The target is a winged helix-turn-helix domain-containing protein from Gammaproteobacteria.

Target sequence: MLSMFEKLINEHGSSTILKERITLINDKYEILQTKLDLSEKENSQLKKDNEKLENKLKEYENQLSEQSNQIIKLPEIQISLLNVLFANTDGVDERLLAEKLNIDLGTLNYHTDKLLEKGLISHPGFIMGNSFTGESGSCEHYISKEGRKYLMEVVGT

Starting binder: SNPKEVRFAALLEETVRKVNRAGREGEPLSPEIQRMIIELMDIYVALLREGFSEAMVQNIKDFEDFKVYLLRQYGYDVPEEAERARQ

The two are predicted to dock like this:
């Protein structure tokens, strides 16, 4: 571009004033080129920073997915427990639940404690005793909204 | 029939229903439920001091079991909470 201006001046017998104006234009052009180069370097650096942030977001999304998968990997006995409670939304006596799962009450309480900590079952209820049968009061268990969601969305049906 | 016995039986049944509903819905023991438990404890103490009919034996046993349930499942110590409410 600048050489074209100089050629044009030489071809037309240019004056000293025209050469001075060309020099000023060249100075402004160089300043603009420097600003453009600095802007392009900044833009390139910002693109690299954005790419690093996007990769870091992918890593965080993978970590959250892995935490969700760890929550999803319930022992089979706890899944069986949730299925029994899902079929009996009004609650199941802990003694009957232990009998249905063929485990002792202590083992049942371990699993119900774990499920309660995860929020997959609701807080247990109280069952009053029966003087005719001699049964004392006991606890009953309920599936929570999150436990129903786990069965429907993660286990499937 | 003794009015305290009638009140105790009705209140116990209603309180257990409300506690079980709160548990199913994932809710804590509301102030209303806690007031009902404290009233049950006050009537229970009165029935033990004054005596109660044989018809009440099951209700008394059920409330004793219910106090243990509340301690185990909610960390709610009924005698302690009733005493705190009087202060």
């Amino acid at each position: 571009m600048l050489s074209m201006f100089e050629k044009l001046i030489n071809e037309h017998g240019s004056s000293t004033i025209l050469k001075e104006r060309i020099t000023l234009i060249n100075d402004k052009y160089e300043i603009l080129q420097t600003k453009l180069d600095l802007s392009e370097k900044e833009n390139s650096q910002l693109k690299k920073d954005n790419e690093k942030l996007e990769n870091k977001l992918k890593e965080y999304e993978n970590q959250l997915s892995e935490q969700s998968n760890q929550i999803i990997k319930l022992p089979e006995i706890q899944i069986s427990l949730l299925n029994v409670l899902f079929a009996n939304t009004d609650g199941v006596d802990e003694r009957l639940l232990a009998e249905k799962l063929n485990i002792d009450l202590g083992t049942l309480n371990y699993h119900t404690d774990k499920l309660l900590e995860k929020g997959l079952i609701s807080h247990p209820g109280f069952i009053m005793g029966n003087s005719f049968t001699g049964e004392s009061g006991s606890c009953e268990h309920y599936i929570s909204k999150e436990g129903r969601k786990y069965l429907m969305e993660v286990v499937g049906t | 029939s003794n009015p305290k016995e009638v009140r105790f039986a009705a209140l116990l049944e209603e309180t257990v229903r409300k506690v079980n509903r709160a548990g199913r819905e994932g809710e804590p023991l509301s102030p209303e439920i806690q007031r009902m438990i404290i009233e049950l404890m006050d009537i229970y103490v009165a029935l033990l001091r004054e005596g109660f009919s044989e018809a009440m034996v099951q209700n008394i046993k059920d409330f004793e079991d219910f106090k243990v349930y509340l301690l185990r499942q909610y960390g709610y110590d009924v005698p302690e909470e009733a005493e705190r409410a009087r202060q």

All structures and binding outcomes here are predictions from modelled interfaces, not measurements.

## Variant 1

Problem: What do R24→L in the binder's first helix and Y69→E in its third do to the starting design?

Solution: They are predicted to impair binding severely, leaving no reliable pose. Originally, R24 rests against target Y142, while Y69 covers target P124, G125, F126 and C139 and hydrogen-bonds to the P124 backbone. A charged glutamate probably suits that largely nonpolar patch poorly.

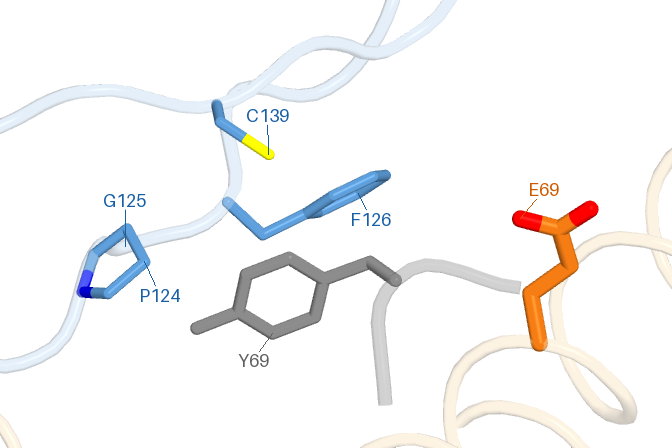
Y69→E on the earlier pose beside P124, G125, F126 and C139, with the old side chain gray, the new orange and the target blue. These views use one predicted model apiece and draw its polar contacts as dashes; the text counts only contacts that most of the models share.

## Variant 2

Problem: What about a positive charge, Y69→R, together with R24→V?

Solution: This variant scores far below the start and cannot be placed with confidence. Arginine lacks tyrosine's aromatic ring, and valine may be too short to reach target Y142.

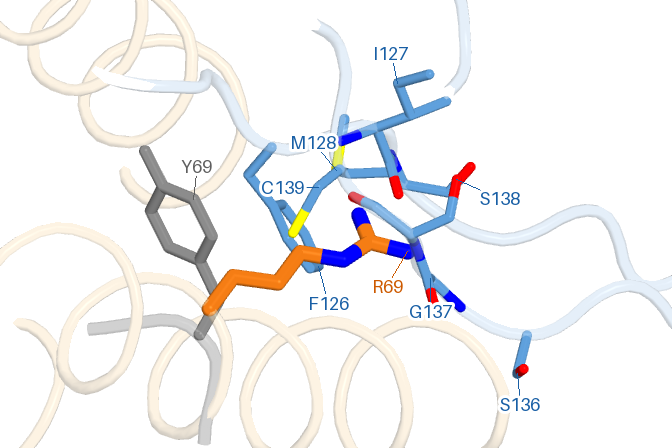
Y69→R on the earlier pose, near target F126, M128 and C139.

## Variant 3

Problem: How does the binder respond to N20→Q in helix 1 and D62→T in helix 3?

Solution: Predicted binding weakens sharply, and the pose becomes uncertain. At the start, N20 touches target G125 and F126 and hydrogen-bonds to the F126 backbone; D62 touches target M128 and bonds to the G129 backbone. Such bonds need precise geometry, which either change could disturb.

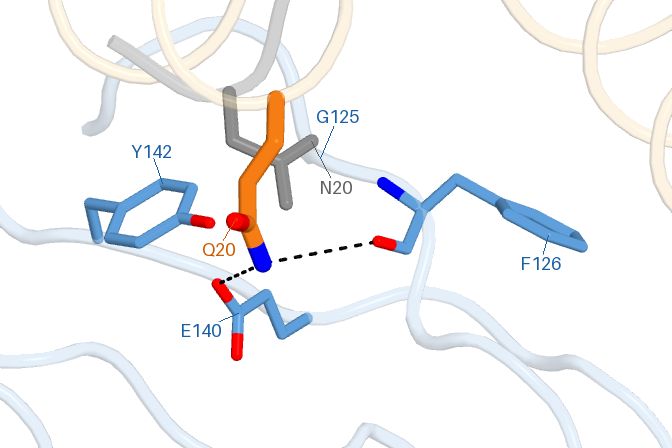
N20→Q beside target G125, F126, E140 and Y142.

## Variant 4

Problem: What happens when helix 1 gains a ring, G23→Y, and helix 3 loses one, Y74→S?

Solution: The result is far inferior by the score, with no dependable docking. G23 only grazes target S122 and H123, and Y74 leans on H123. The new ring may crowd this spot, while serine offers little packing surface.

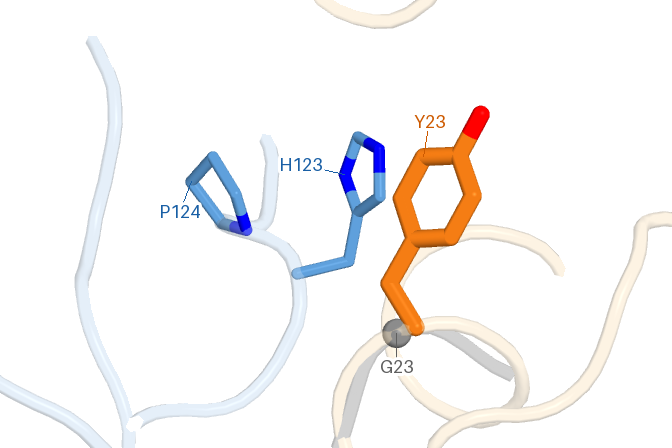
G23→Y on the earlier pose, beside target H123 and P124.

## Variant 5

Problem: Does helix 3 accept F66→Y and Q73→A?

Solution: The pair is predicted to weaken binding greatly, and no clear pose emerges. F66 lies against target F126, where an added hydroxyl might lack a partner. Q73 packs against target H123 and P124 and bonds to H123 through its own backbone; alanine has that backbone but less bulk.

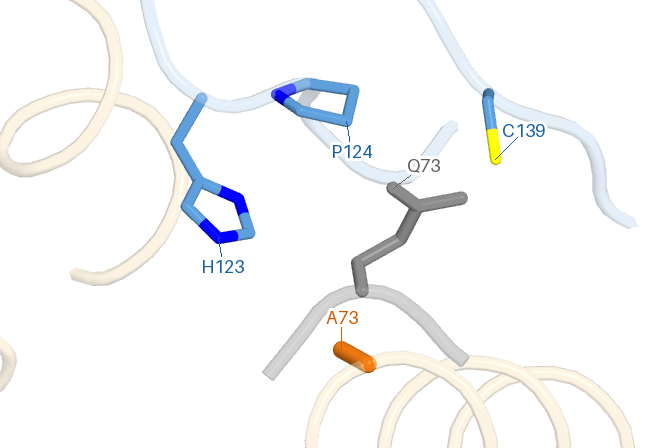
Q73→A on the earlier pose, near target H123, P124 and C139.

## Variant 6

Problem: What follows from shortening two polar side chains with N20→S and Q58→N?

Solution: The variant scores well below the start, its placement unresolved. Both original residues hydrogen-bond to the target's backbone, N20 at F126 and Q58, from helix 3, at S131. Shorter replacements may not reach.

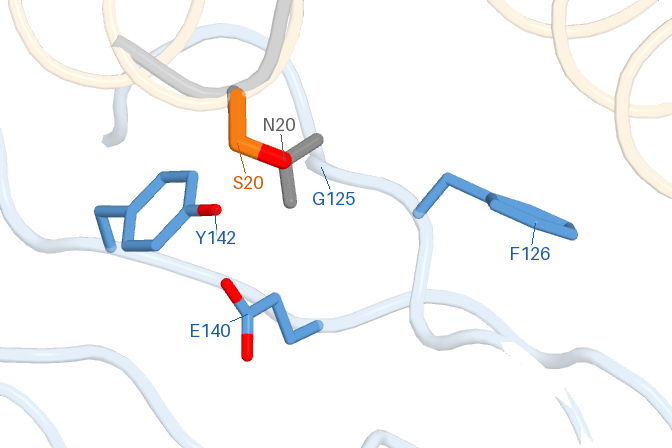
N20→S on the earlier pose, near target G125, F126, E140 and Y142.

## Variant 7

Problem: How does F66→Y fare alongside L12→G in helix 1?

Solution: Predicted binding is heavily impaired, without a trustworthy pose. Glycine removes the side chain that meets target M128 and tends to destabilize helices. Tyrosine at 66 again has a companion change, so its own effect remains unknown.

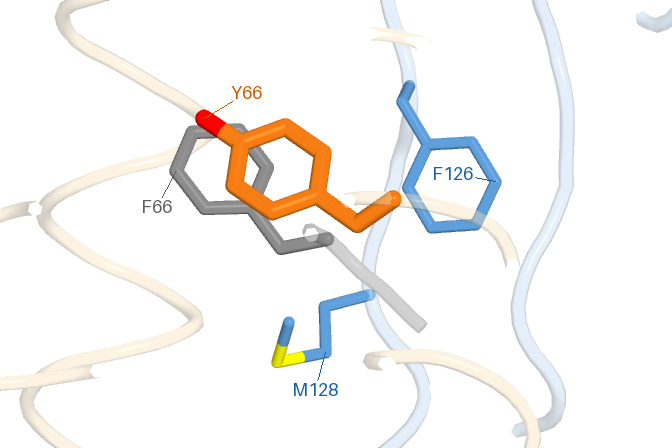
F66→Y beside target F126 and M128.

## Variant 8

Problem: What is the effect of G23→N with F66→L?

Solution: By the score it is much inferior, and the model settles on no convincing complex. Leucine stays nonpolar but gives up the ring against target F126. Asparagine adds bulk near target H123, where space may be limited.

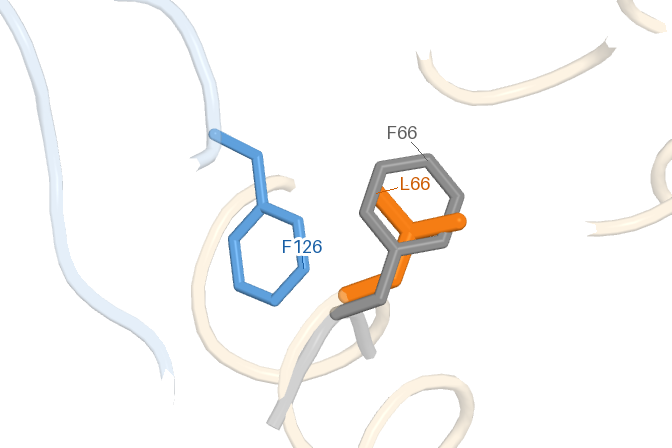
F66→L on the earlier pose, beside target F126.

## Variant 9

Problem: What do L12→K and V16→A, a helical turn apart, do together?

Solution: They are predicted to weaken binding drastically, leaving the pose in doubt. Both original residues contact target M128, and V16 also meets target F126. Adding charge and removing bulk plausibly spoils this hydrophobic cluster.

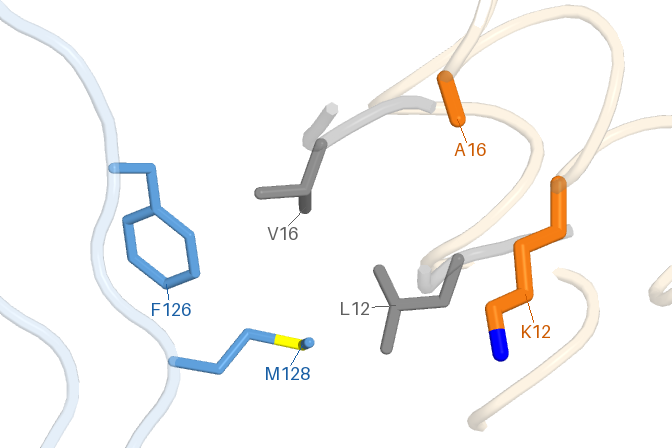
V16→A and L12→K on the earlier pose, beside target F126 and M128.

## Variant 10

Problem: Can helix 1 take N20→T and G23→F?

Solution: This combination scores far below the start and finds no reliable placement. Threonine may miss asparagine's bond to the target F126 backbone, and phenylalanine may keep the helix away from target H123.

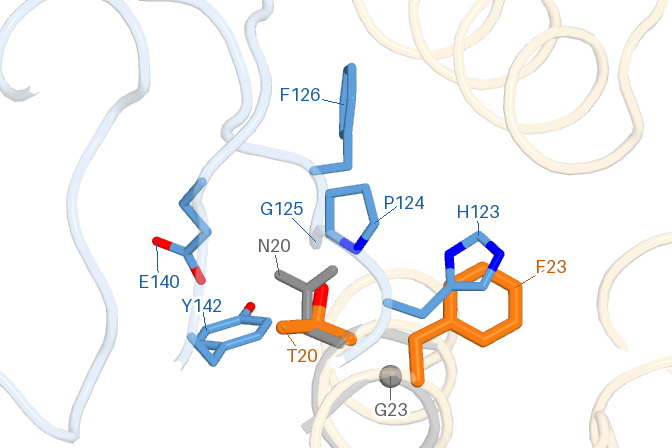
N20→T and G23→F on the earlier pose, near target H123, P124, G125 and F126.

## Variant 11

Problem: Where does pairing N20→V with Y69→K lead?

Solution: Binding is predicted to be greatly impaired, and the docking is unclear. Valine's side chain cannot hydrogen-bond to target F126, while lysine brings a flexible, charged chain to the patch that Y69 covers.

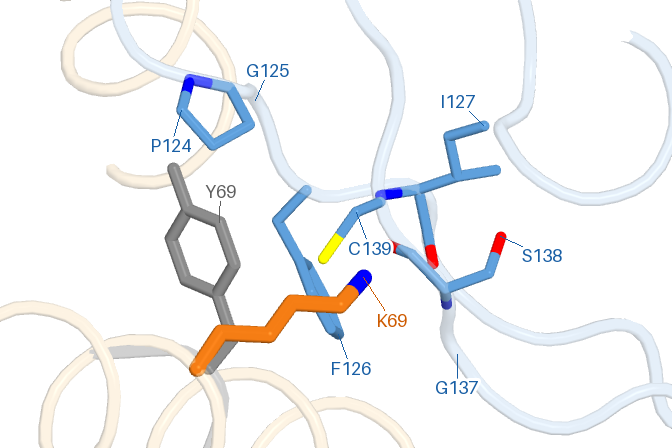
Y69→K on the earlier pose, near target P124, G125, F126 and C139.

## Variant 12

Problem: What if position 20 turns nonpolar, N20→L, and position 69 becomes a small amide, Y69→N?

Solution: The variant is far inferior by the score, again without a credible pose. Leucine cannot make N20's hydrogen bond, and asparagine is probably too small to span target P124 and C139.

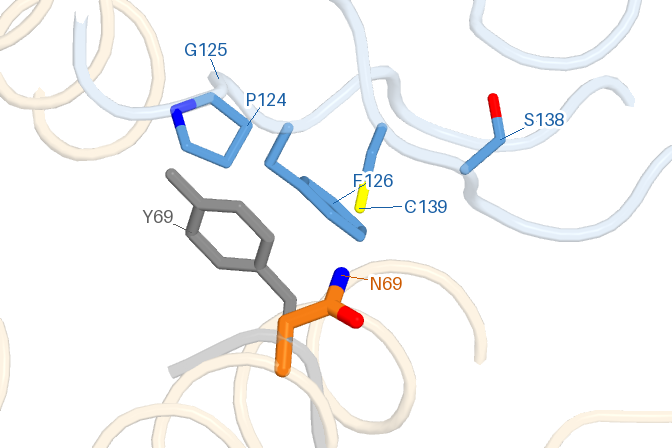
Y69→N on the earlier pose, near target P124, G125, F126 and C139.

## Variant 13

Problem: How do the milder changes L12→V and R24→Q fare?

Solution: They too score far below the start, which remains the best design so far. With the pose uncertain, we can only infer that shorter side chains lose contact with target M128 or Y142, or that arginine's charge matters.

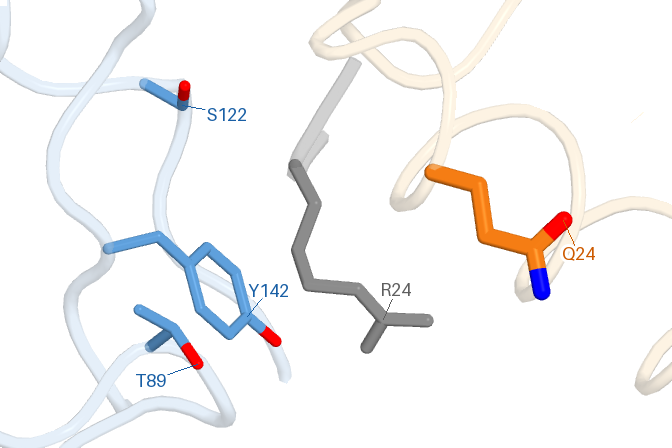
R24→Q on the earlier pose, near target T89, S122 and Y142.

## Variant 14

Problem: What comes of D62→H and Y69→F, both in helix 3?

Solution: They are predicted to strengthen binding greatly, and both carry forward in the new best design so far. H62 preserves the contact with target M128 and the bond to the G129 backbone. F69 gives up the bond to target P124 but still covers P124, G125, F126 and C139, suggesting that the ring matters more than the hydroxyl.

The pose also shifts. The binder's G23 backbone now bonds to target S122, R24 reaches target D90, and Q58 trades packing on target S131 for F132, while D65 stops packing against target G137. Neither change can be credited alone.

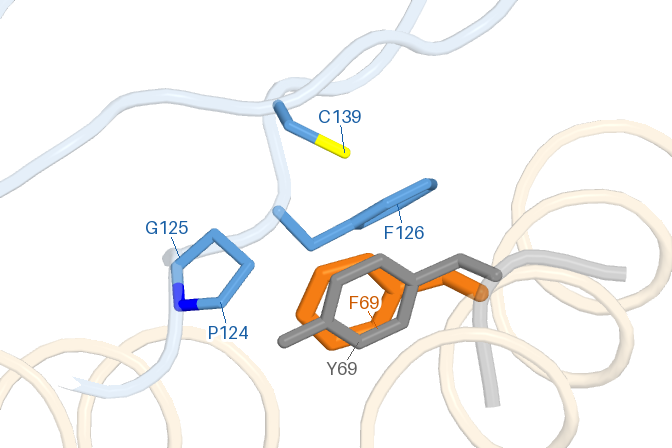
Y69→F beside target P124, G125, F126 and C139.

## Variant 15

Problem: Building on that design, what do G23→Y and F69→H do?

Solution: They are predicted to impair binding severely and are not kept. H69 restores the bond to the target P124 backbone but loses C139. Y23 packs against target H123, but its backbone no longer bonds to S122.

In the shifted pose, binder Q58 regains packing on target S131, and Q73 swaps its backbone bond to target H123 for a side-chain one. Binder D65 loses its bond to target G137, and Y74 leaves H123. A smaller, more polar ring at 69 or crowding at 23 could be responsible.

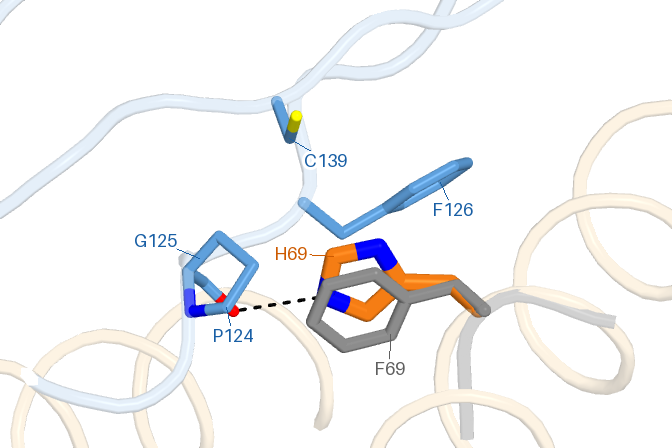
F69→H, with the old binder laid onto the new pose, beside target P124, G125, F126 and C139.

## Variant 16

Problem: Returning to variant 14, what do E13→F in helix 1 and Y74→F achieve?

Solution: They are predicted to improve binding, and both are kept. F13, like E13, only brushes target M128, and F74 packs against target H123 as Y74 did, so these contacts do not explain the gain. Elsewhere, the backbones of binder G23 and loop residue E27 gain bonds to target H123, and D65 packs against target G137 again. Binder Q58 leaves target F132, and Q73 loses its backbone bond to H123.

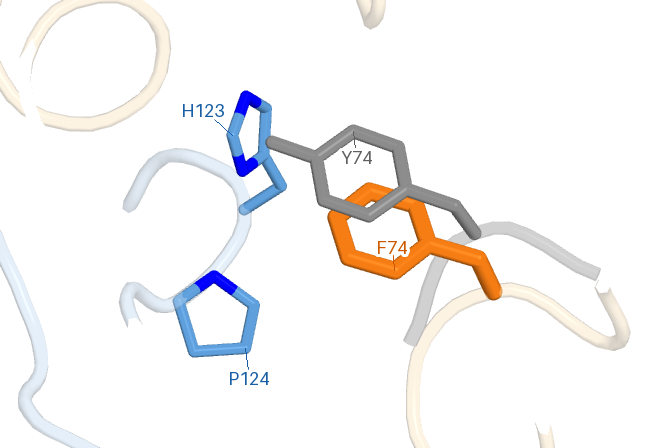
Y74→F beside target H123 and P124.

## What the target wants

The best design overall is variant 16, which carries E13→F, D62→H, Y69→F and Y74→F and scores far above the start, with a confidently modelled interface.

Final binder: SNPKEVRFAALLFETVRKVNRAGREGEPLSPEIQRMIIELMDIYVALLREGFSEAMVQNIKHFEDFKVFLLRQFGYDVPEEAERARQ

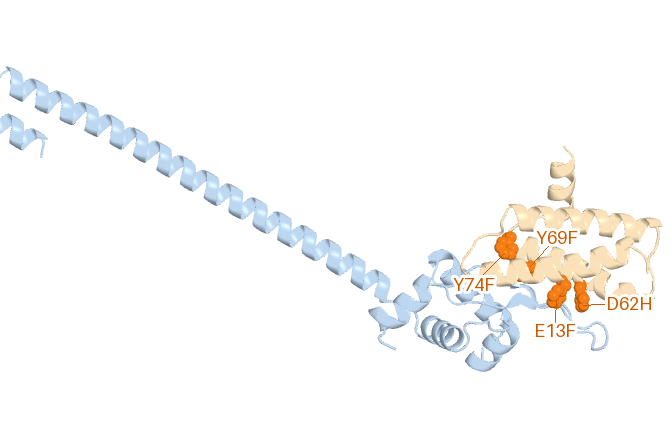
The final complex, with the target pale blue, the binder pale orange and the changed side chains as orange spheres.

The predictions favor nonpolar cover for the target's stretch from H123 to M128: binder L12 and V16 on M128, V16 and F66 on F126, F69 across P124, G125, F126 and C139, and F74 on H123.

Polar contacts frame that cover. Binder N20 and D65 bond to the target backbone at F126 and G137, Q58 bonds to target S131, and H62 lies against target M128 and G129. Binder G23 offers its backbone to target S122 and H123, while R24 packs against target D90 and Y142 and forms a salt bridge with E140.

Because every change came in a pair, single-position lessons are inferences. The predictions argue against charged or small polar residues at binder position 69, added bulk at 23, shorter or charged residues at 12, and replacing N20, R24 or F66.